Q: The target is a PDZ domain of rat glutamate receptor-interacting protein 1: TVEVTLHKEGNTFGFVIRGGAHDDRNKSRPVVITCVRPGGPADREGTIKPGDRLLSVDGIRLLGTTHAEAMSILKQCGQEATLLIEYDV

The starting design is a 92-residue minibinder: SNYMAYEEFAQVVLDQAERSEEKDAEKIVERAVERAARKAGLSVEQIRRQHPELISMATQVLMFLGPSATGAQRRAMLSRELGETVRDLRNQ

Predicted structure:
């Protein structure tokens, strides 16, 4: 795993997440970064790539959170956040 | 029945985002939810209960694109991302 620190621009870190917990466990998926905005904070930092899993935000683990809850955590963090990232292979 | 289908709600979101002069992602989605409720004869609360995944994904995409995105940019990315979300929801 890797820790990555990003600063927001326009209230976003410049990536899209997909997945999250669901009441129907067959629909629950890990939280995965699926897009990185060219020229945005994540892209300029350079570590985060599409396909990477987002495990925590400022120490708040995302396991068990819905997509909406994970989005709320990202929205409510400060202008800087430390993200725990796990790449796939 | 007393629900709006996933594809119907996604289409309302696409149309609202494309035409909207509003720049705030949450307000764009709120207005799409209101429009969907009127079209379906449902309450806003019912639409939010039926489509939490599509609402959260739509809001995220609009925030990702930012306030300067054109209606065409909004439609293109929302079509892709909400389409994938609908397929995921149907894959049970």
């Amino acid at each position: 795993t890797v820790e990555v620190t990003l600063h927001k621009e326009g209230n976003t870190f410049g990536f899209v997440i997909r997945g999250g917990a669901h009441d129907d466990r067959n629909k629950s998926r890990p939280v995965v970064i699926t897009c990185v905005r060219p020229g945005g904070p994540a892209d300029r930092e350079g570590t985060i790539k599409p396909g990477d899993r987002l495990l925590s935000v400022d120490g708040i683990r995302l396991l068990g959170t819905t997509h909406a809850e994970a989005m709320s955590i990202l929205k409510q963090c400060g202008q800087e956040a430390t993200l725990l990232i796990e790449y796939d292979v | 029945s007393n629900y709006m289908a996933y594809e119907e709600f996604a289409q309302v979101v696409l149309d609202q985002a494309e035409r909207s002069e509003e720049k705030d992602a949450e307000k764009i989605v709120e207005r799409a939810v209101e429009r969907a409720a009127r079209k379906a004869g449902l309450s806003v609360e019912q639409i939010r209960r039926q489509h939490p995944e599509l609402i959260s994904m739509a809001t995220q995409v609009l925030m990702f694109l930012g306030p300067s995105a054109t209606g065409a940019q909004r439609r293109a990315m929302l079509s892709r991302e909400l389409g994938e979300t609908v397929r995921d929801l149907r894959n049970q």

How does it sit?

A: All structures and binding changes here are computed predictions, not measurements. The binder's fourth helix lies against the target strand carrying Phe15 to Arg18 and the target helix carrying His67. Its fifth helix gathers acidic side chains around target Arg18.

Q: What does p.Leu14Lys + p.Glu26Asp do to the binder?

A: Leu14 has no stable target contact, while Glu26 rests against target Lys75 in a salt bridge. The design scores about level with the start, which remains the working design. The shorter aspartate keeps the bridge but loses the packing, and binder Met63 now leans on that lysine.

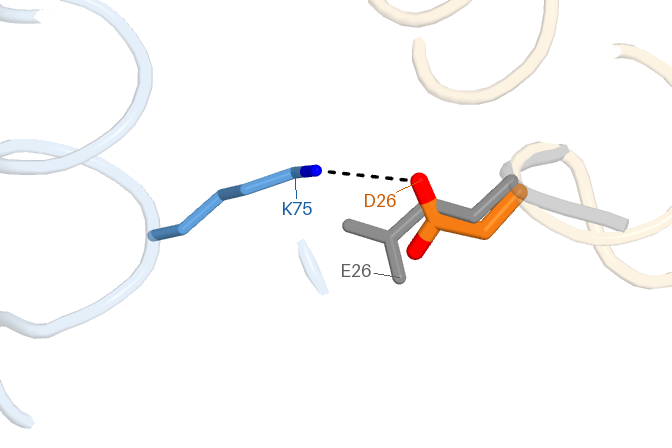
Replacement p.Glu26Asp beside target Lys75, with the old side chain gray, the new one orange and the target blue. Here and below, any dashes link polar atoms that lie close in one sampled model; only those that persist from model to model count as bonds in the text.

Q: And p.Gln60Val + p.Met63Lys?

A: In helix four, Gln60 hydrogen-bonds to target His67 and the Ile17 backbone, nestling against Val16, Ile17 and Met71. Binder Met63 grazes target Asn11 and Thr12. The predicted loss is large, and no reliable pose emerges. Valine's side chain cannot make those bonds, a plausible cause, though the lysine may contribute.

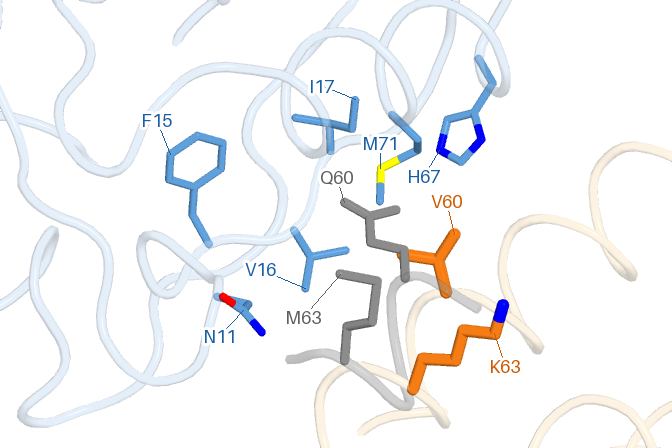
Replacements p.Gln60Val + p.Met63Lys, with target Asn11, Ile17, His67 and Met71.

Q: What about p.Met57Ala?

A: Met57, also in helix four, lies against target Arg18. Alanine scores below the working design. It only brushes target His67, and despite new contacts elsewhere, Arg18 loses its salt bridge to binder Glu84 and its hydrogen bond to the Glu81 backbone. Methionine may hold the arginine in position.

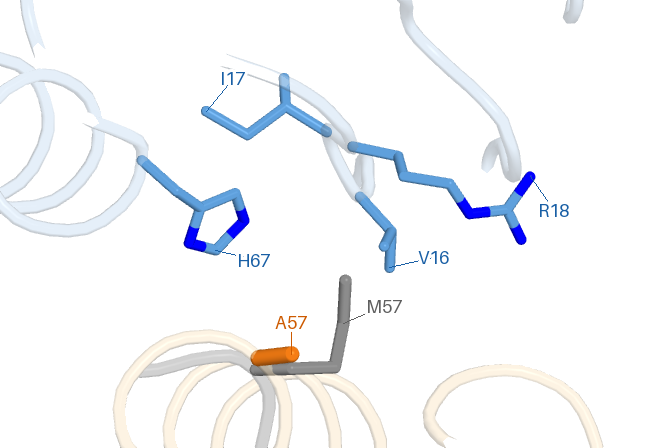
Replacement p.Met57Ala near target Arg18 and His67.

Q: How does p.Asp15Glu fare?

A: Asp15, in helix one, makes no lasting target contact. The prediction is essentially unchanged, and glutamate finds no partner either.

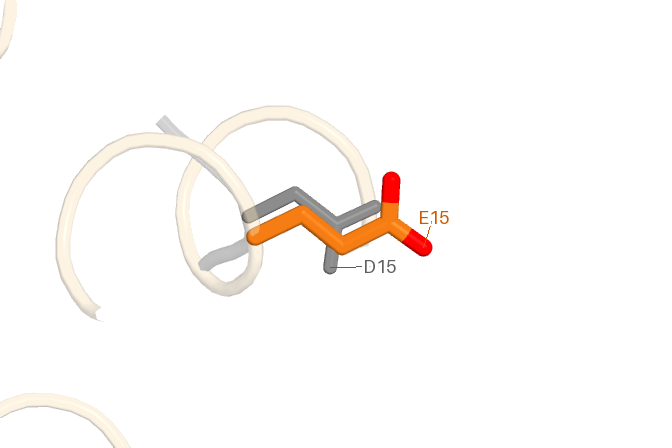
Replacement p.Asp15Glu, with no target residue close enough to draw.

Q: And p.Phe64Ser + p.Thr85Lys?

A: Phe64, in helix four, fits against target Gly14 to Val16 and Cys35 to Arg37, its backbone hydrogen-bonding to Arg37. Thr85, in helix five, hydrogen-bonds to target Arg18. This design scores far below the working design and cannot be placed confidently. Removing the ring and bringing positive charge near arginine could each be responsible.

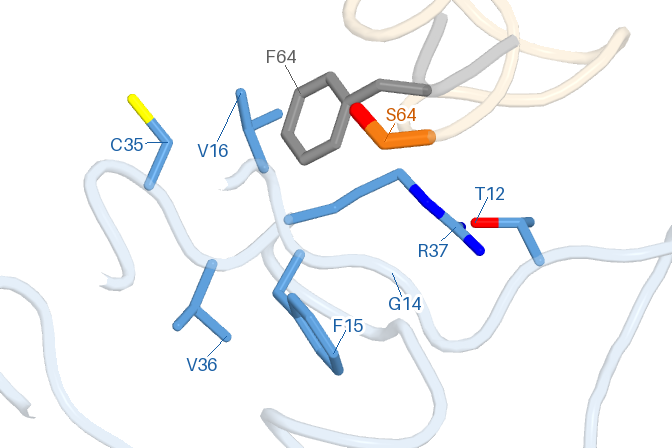
Replacement p.Phe64Ser, with target Phe15, Val16, Cys35 and Arg37.

Q: What comes of p.Leu14Lys + p.Ser79Ala?

A: Neither Leu14 in helix one nor Ser79 in helix five steadily engages the target. The pair scores about the same, and the new side chains are equally uninvolved.

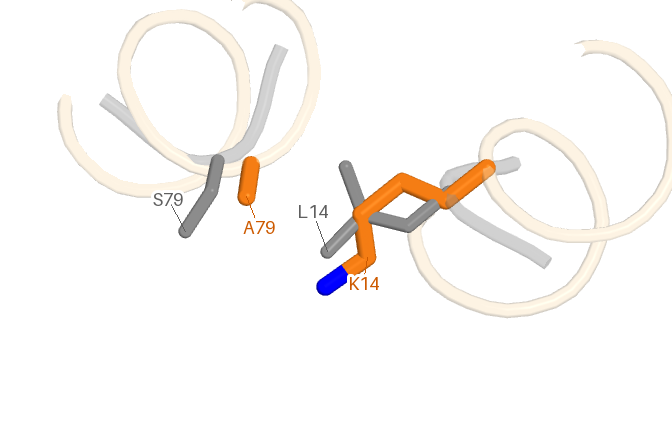
Replacements p.Leu14Lys + p.Ser79Ala, with no target residue in drawing range.

Q: And p.Arg19Lys?

A: Arg19 is another helix-one residue without a regular target partner. There is no clear predicted gain or loss. Lysine keeps the charge and likewise stays out of the interface.

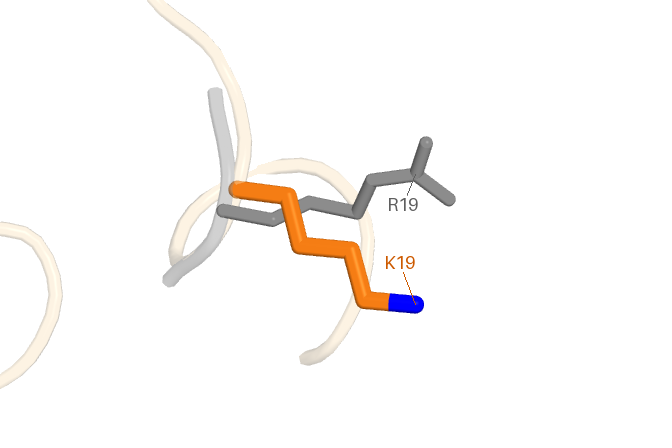
Replacement p.Arg19Lys, with no target residue near enough to show.

Q: What happens with p.Glu26Leu + p.Glu84Arg?

A: These glutamates, in helices two and five, form salt bridges with target Lys75 and Arg18 respectively. The result is a predicted loss. Leucine merely skims Lys75, while the new arginine still lies against Arg18, putting like charges together. Repulsion and the missing bridges probably matter, but their shares cannot be separated.

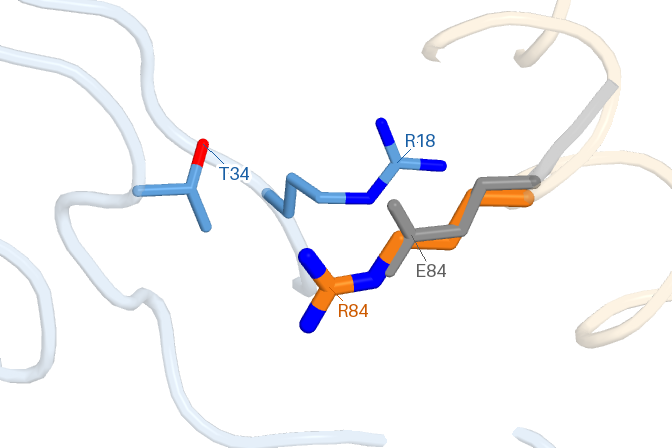
Replacement p.Glu84Arg beside target Arg18 and Thr34.

Q: And p.Ser56Asn + p.Gln60Tyr?

A: Ser56, in helix four, touches target Ala68 and hydrogen-bonds to His67; binder Gln60 links that histidine to the target strand. A large predicted loss follows, with no dependable pose. Tyrosine may be too bulky to reproduce glutamine's bonds, although asparagine could also interfere.

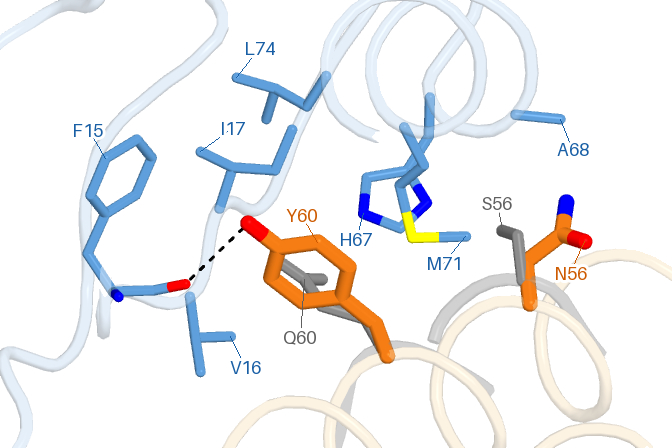
Replacements p.Ser56Asn + p.Gln60Tyr, with target Ile17, His67, Ala68 and Met71.

Q: What about p.Ser56Leu?

A: This removes the serine hydroxyl that bonds to target His67. It scores above the start and becomes the working design. Leucine contacts target His67 and Ala68 and reaches Met71, while binder Glu53 now touches and hydrogen-bonds to that histidine. The gain plausibly comes from covering more nonpolar surface while the histidine keeps a polar partner.

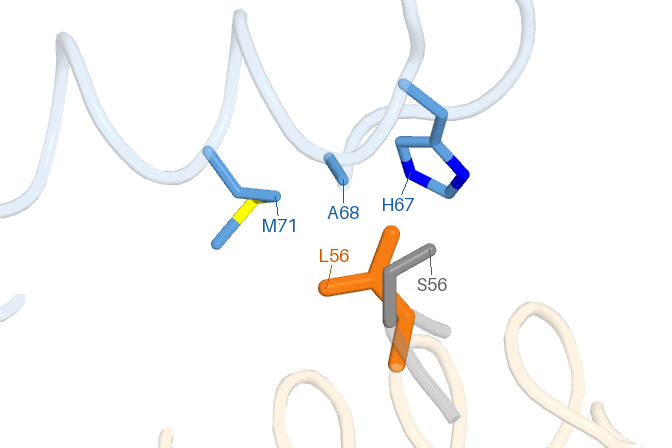
Replacement p.Ser56Leu, with target His67, Ala68 and Met71.

Q: With Leu56 carried forward, what does p.Gln60Glu + p.Glu81Trp do?

A: Gln60 still bonds to target His67 and the Ile17 backbone. Glu81, in helix five, holds target Arg18 through a salt bridge and its own backbone. The pair scores far below the working design, and its placement is uncertain. Glutamate lacks glutamine's hydrogen-bond donor, and tryptophan cannot form a salt bridge; either might explain it.

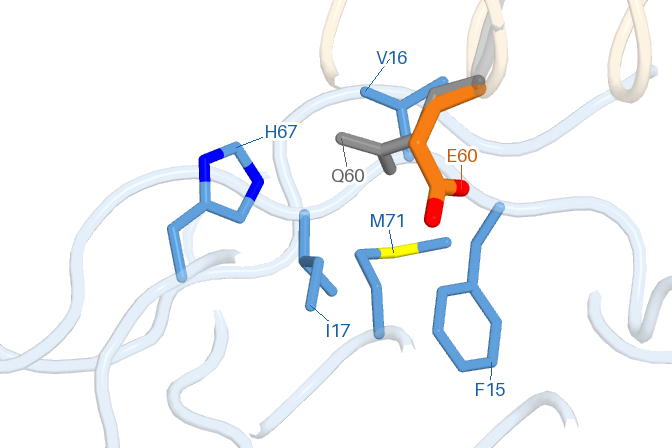
Replacement p.Gln60Glu laid onto the earlier design's pose, with target Val16, Ile17, His67 and Met71.

Q: And p.Glu81Ser alone?

A: Here only the glutamate paired with target Arg18 changes. The predicted loss is large. No trustworthy pose is available, but the result suggests that this salt bridge is important and a short, neutral side chain cannot stand in.

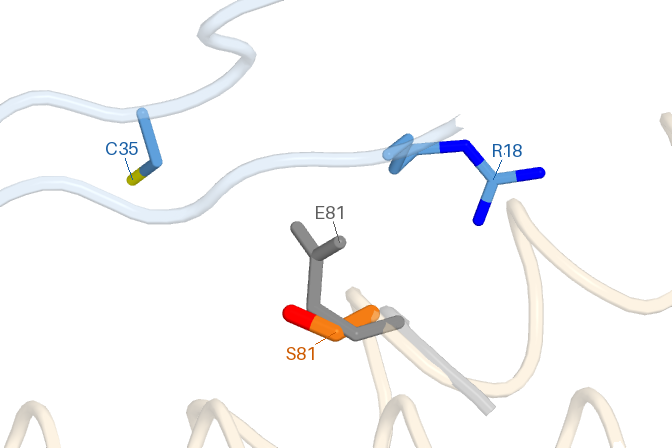
Replacement p.Glu81Ser near target Arg18 and Cys35.

Q: How does p.Met57Gln fare?

A: In the working design, Met57 rests against both target Arg18 and His67. Glutamine scores far below it, leaving no convincing pose. Since alanine also loses ground, the site seems to need nonpolar character as well as length.

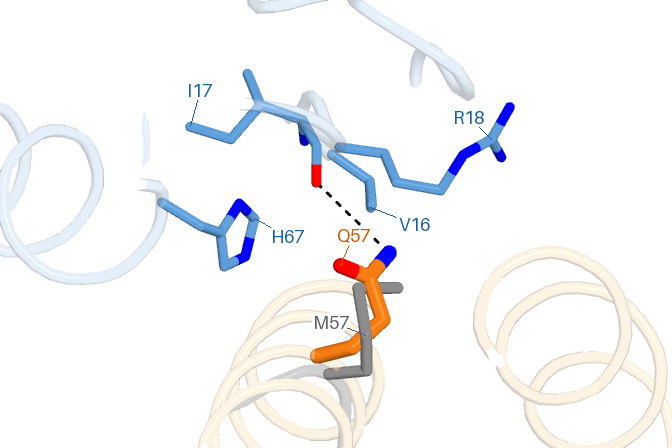
Replacement p.Met57Gln, with target Val16, Ile17, Arg18 and His67.

Q: And p.Tyr6Glu?

A: Tyr6, in helix one, has no persistent target contact. The design scores roughly level, and glutamate picks up no steady partner, so the working design stands.

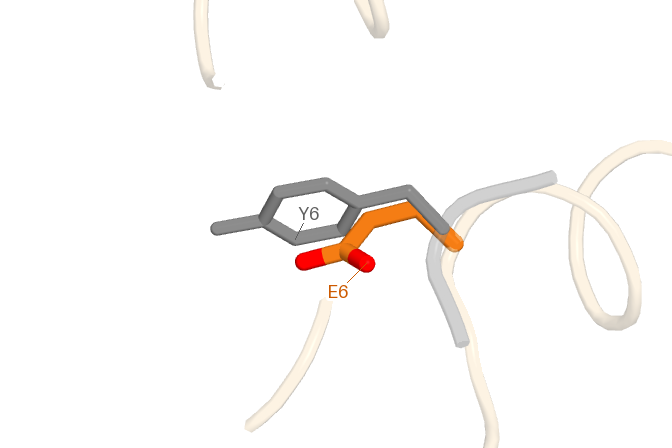
Replacement p.Tyr6Glu, with no target residue close enough to appear.

Q: What about p.Leu56His + p.Met77Tyr?

A: Leu56 covers target His67, Ala68 and Met71, while Met77, in helix five, lightly touches target Val16 and Cys35. Together the replacements bring a large predicted loss. The new histidine keeps only Ala68, and the tyrosine has no stable contact. Binder Glu53 and Met57 both let go of target His67, although hydrogen bonds appear elsewhere. Poorer packing on the target helix is a likely cause, but neither replacement is isolated.

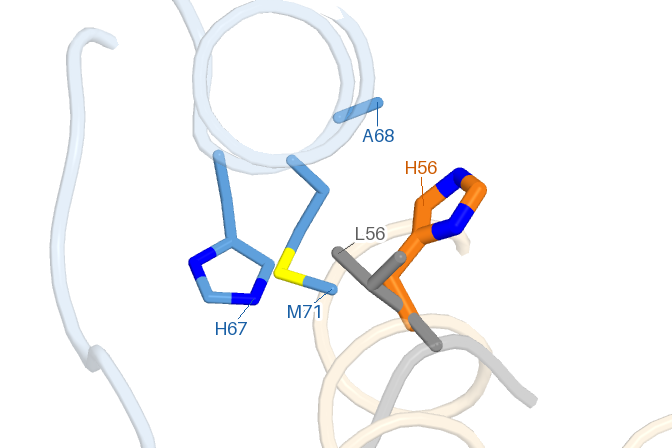
Replacement p.Leu56His, with target His67, Ala68 and Met71.

Q: And p.Leu56Ile + p.Phe64Tyr?

A: Leu56 sits on that same helical patch, and Phe64 lies against target Gly14 to Val16 and Cys35 to Arg37. This is a predicted gain, and both replacements enter the working design. Isoleucine keeps target His67 and Ala68 but not Met71. Tyrosine preserves phenylalanine's contacts and adds hydrogen bonds to the backbone of target Val36 and Arg37. Those bonds could explain the gain, but the isoleucine may contribute too.

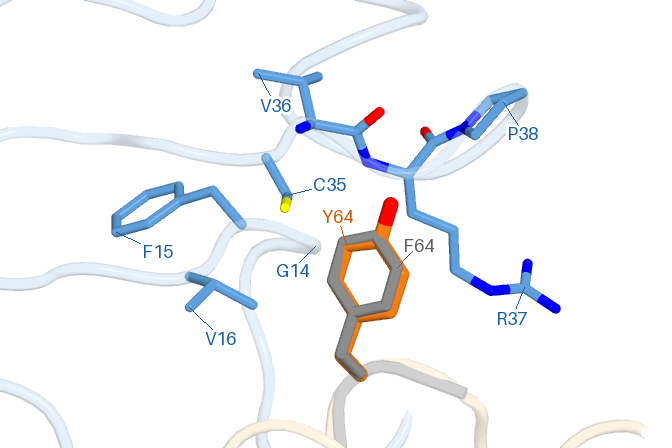
Replacement p.Phe64Tyr, with target Gly14 to Val16 and Cys35 to Pro38.

Q: Which design is best overall?

A: The one carrying p.Ser56Ile + p.Phe64Tyr relative to the start. It scores far above the starting design, with a confidently predicted interface: SNYMAYEEFAQVVLDQAERSEEKDAEKIVERAVERAARKAGLSVEQIRRQHPELIIMATQVLMYLGPSATGAQRRAMLSRELGETVRDLRNQ

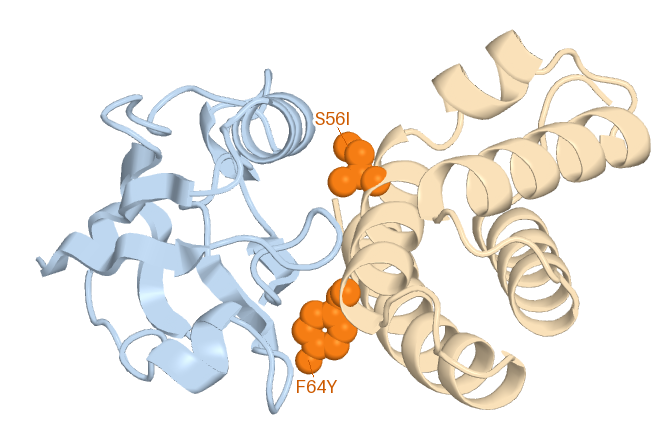
The whole final complex, with the target pale blue, the binder pale orange and side chains that differ from the start as orange spheres.

Q: What does this target want from a binder?

A: Along the binder's fourth helix, the predictions favor leucine or isoleucine at 56 against target His67 and Ala68, and methionine at 57 against target Arg18 and His67. They favor glutamine at 60, bonding to the target's Ile17 backbone, and an aromatic ring at 64, where tyrosine also bonds to the target backbone. The evidence for 60 and 64 comes only from paired replacements.

On the fifth helix, they favor acids around target Arg18, most clearly binder Glu81 and probably Glu84. The replacements tried in helix one make little difference. The predictions argue against shrinking position 57 or making it polar, and against removing the acid at 81. Less directly, they discourage replacing Gln60, losing the ring at 64, or placing positive charge beside target Arg18.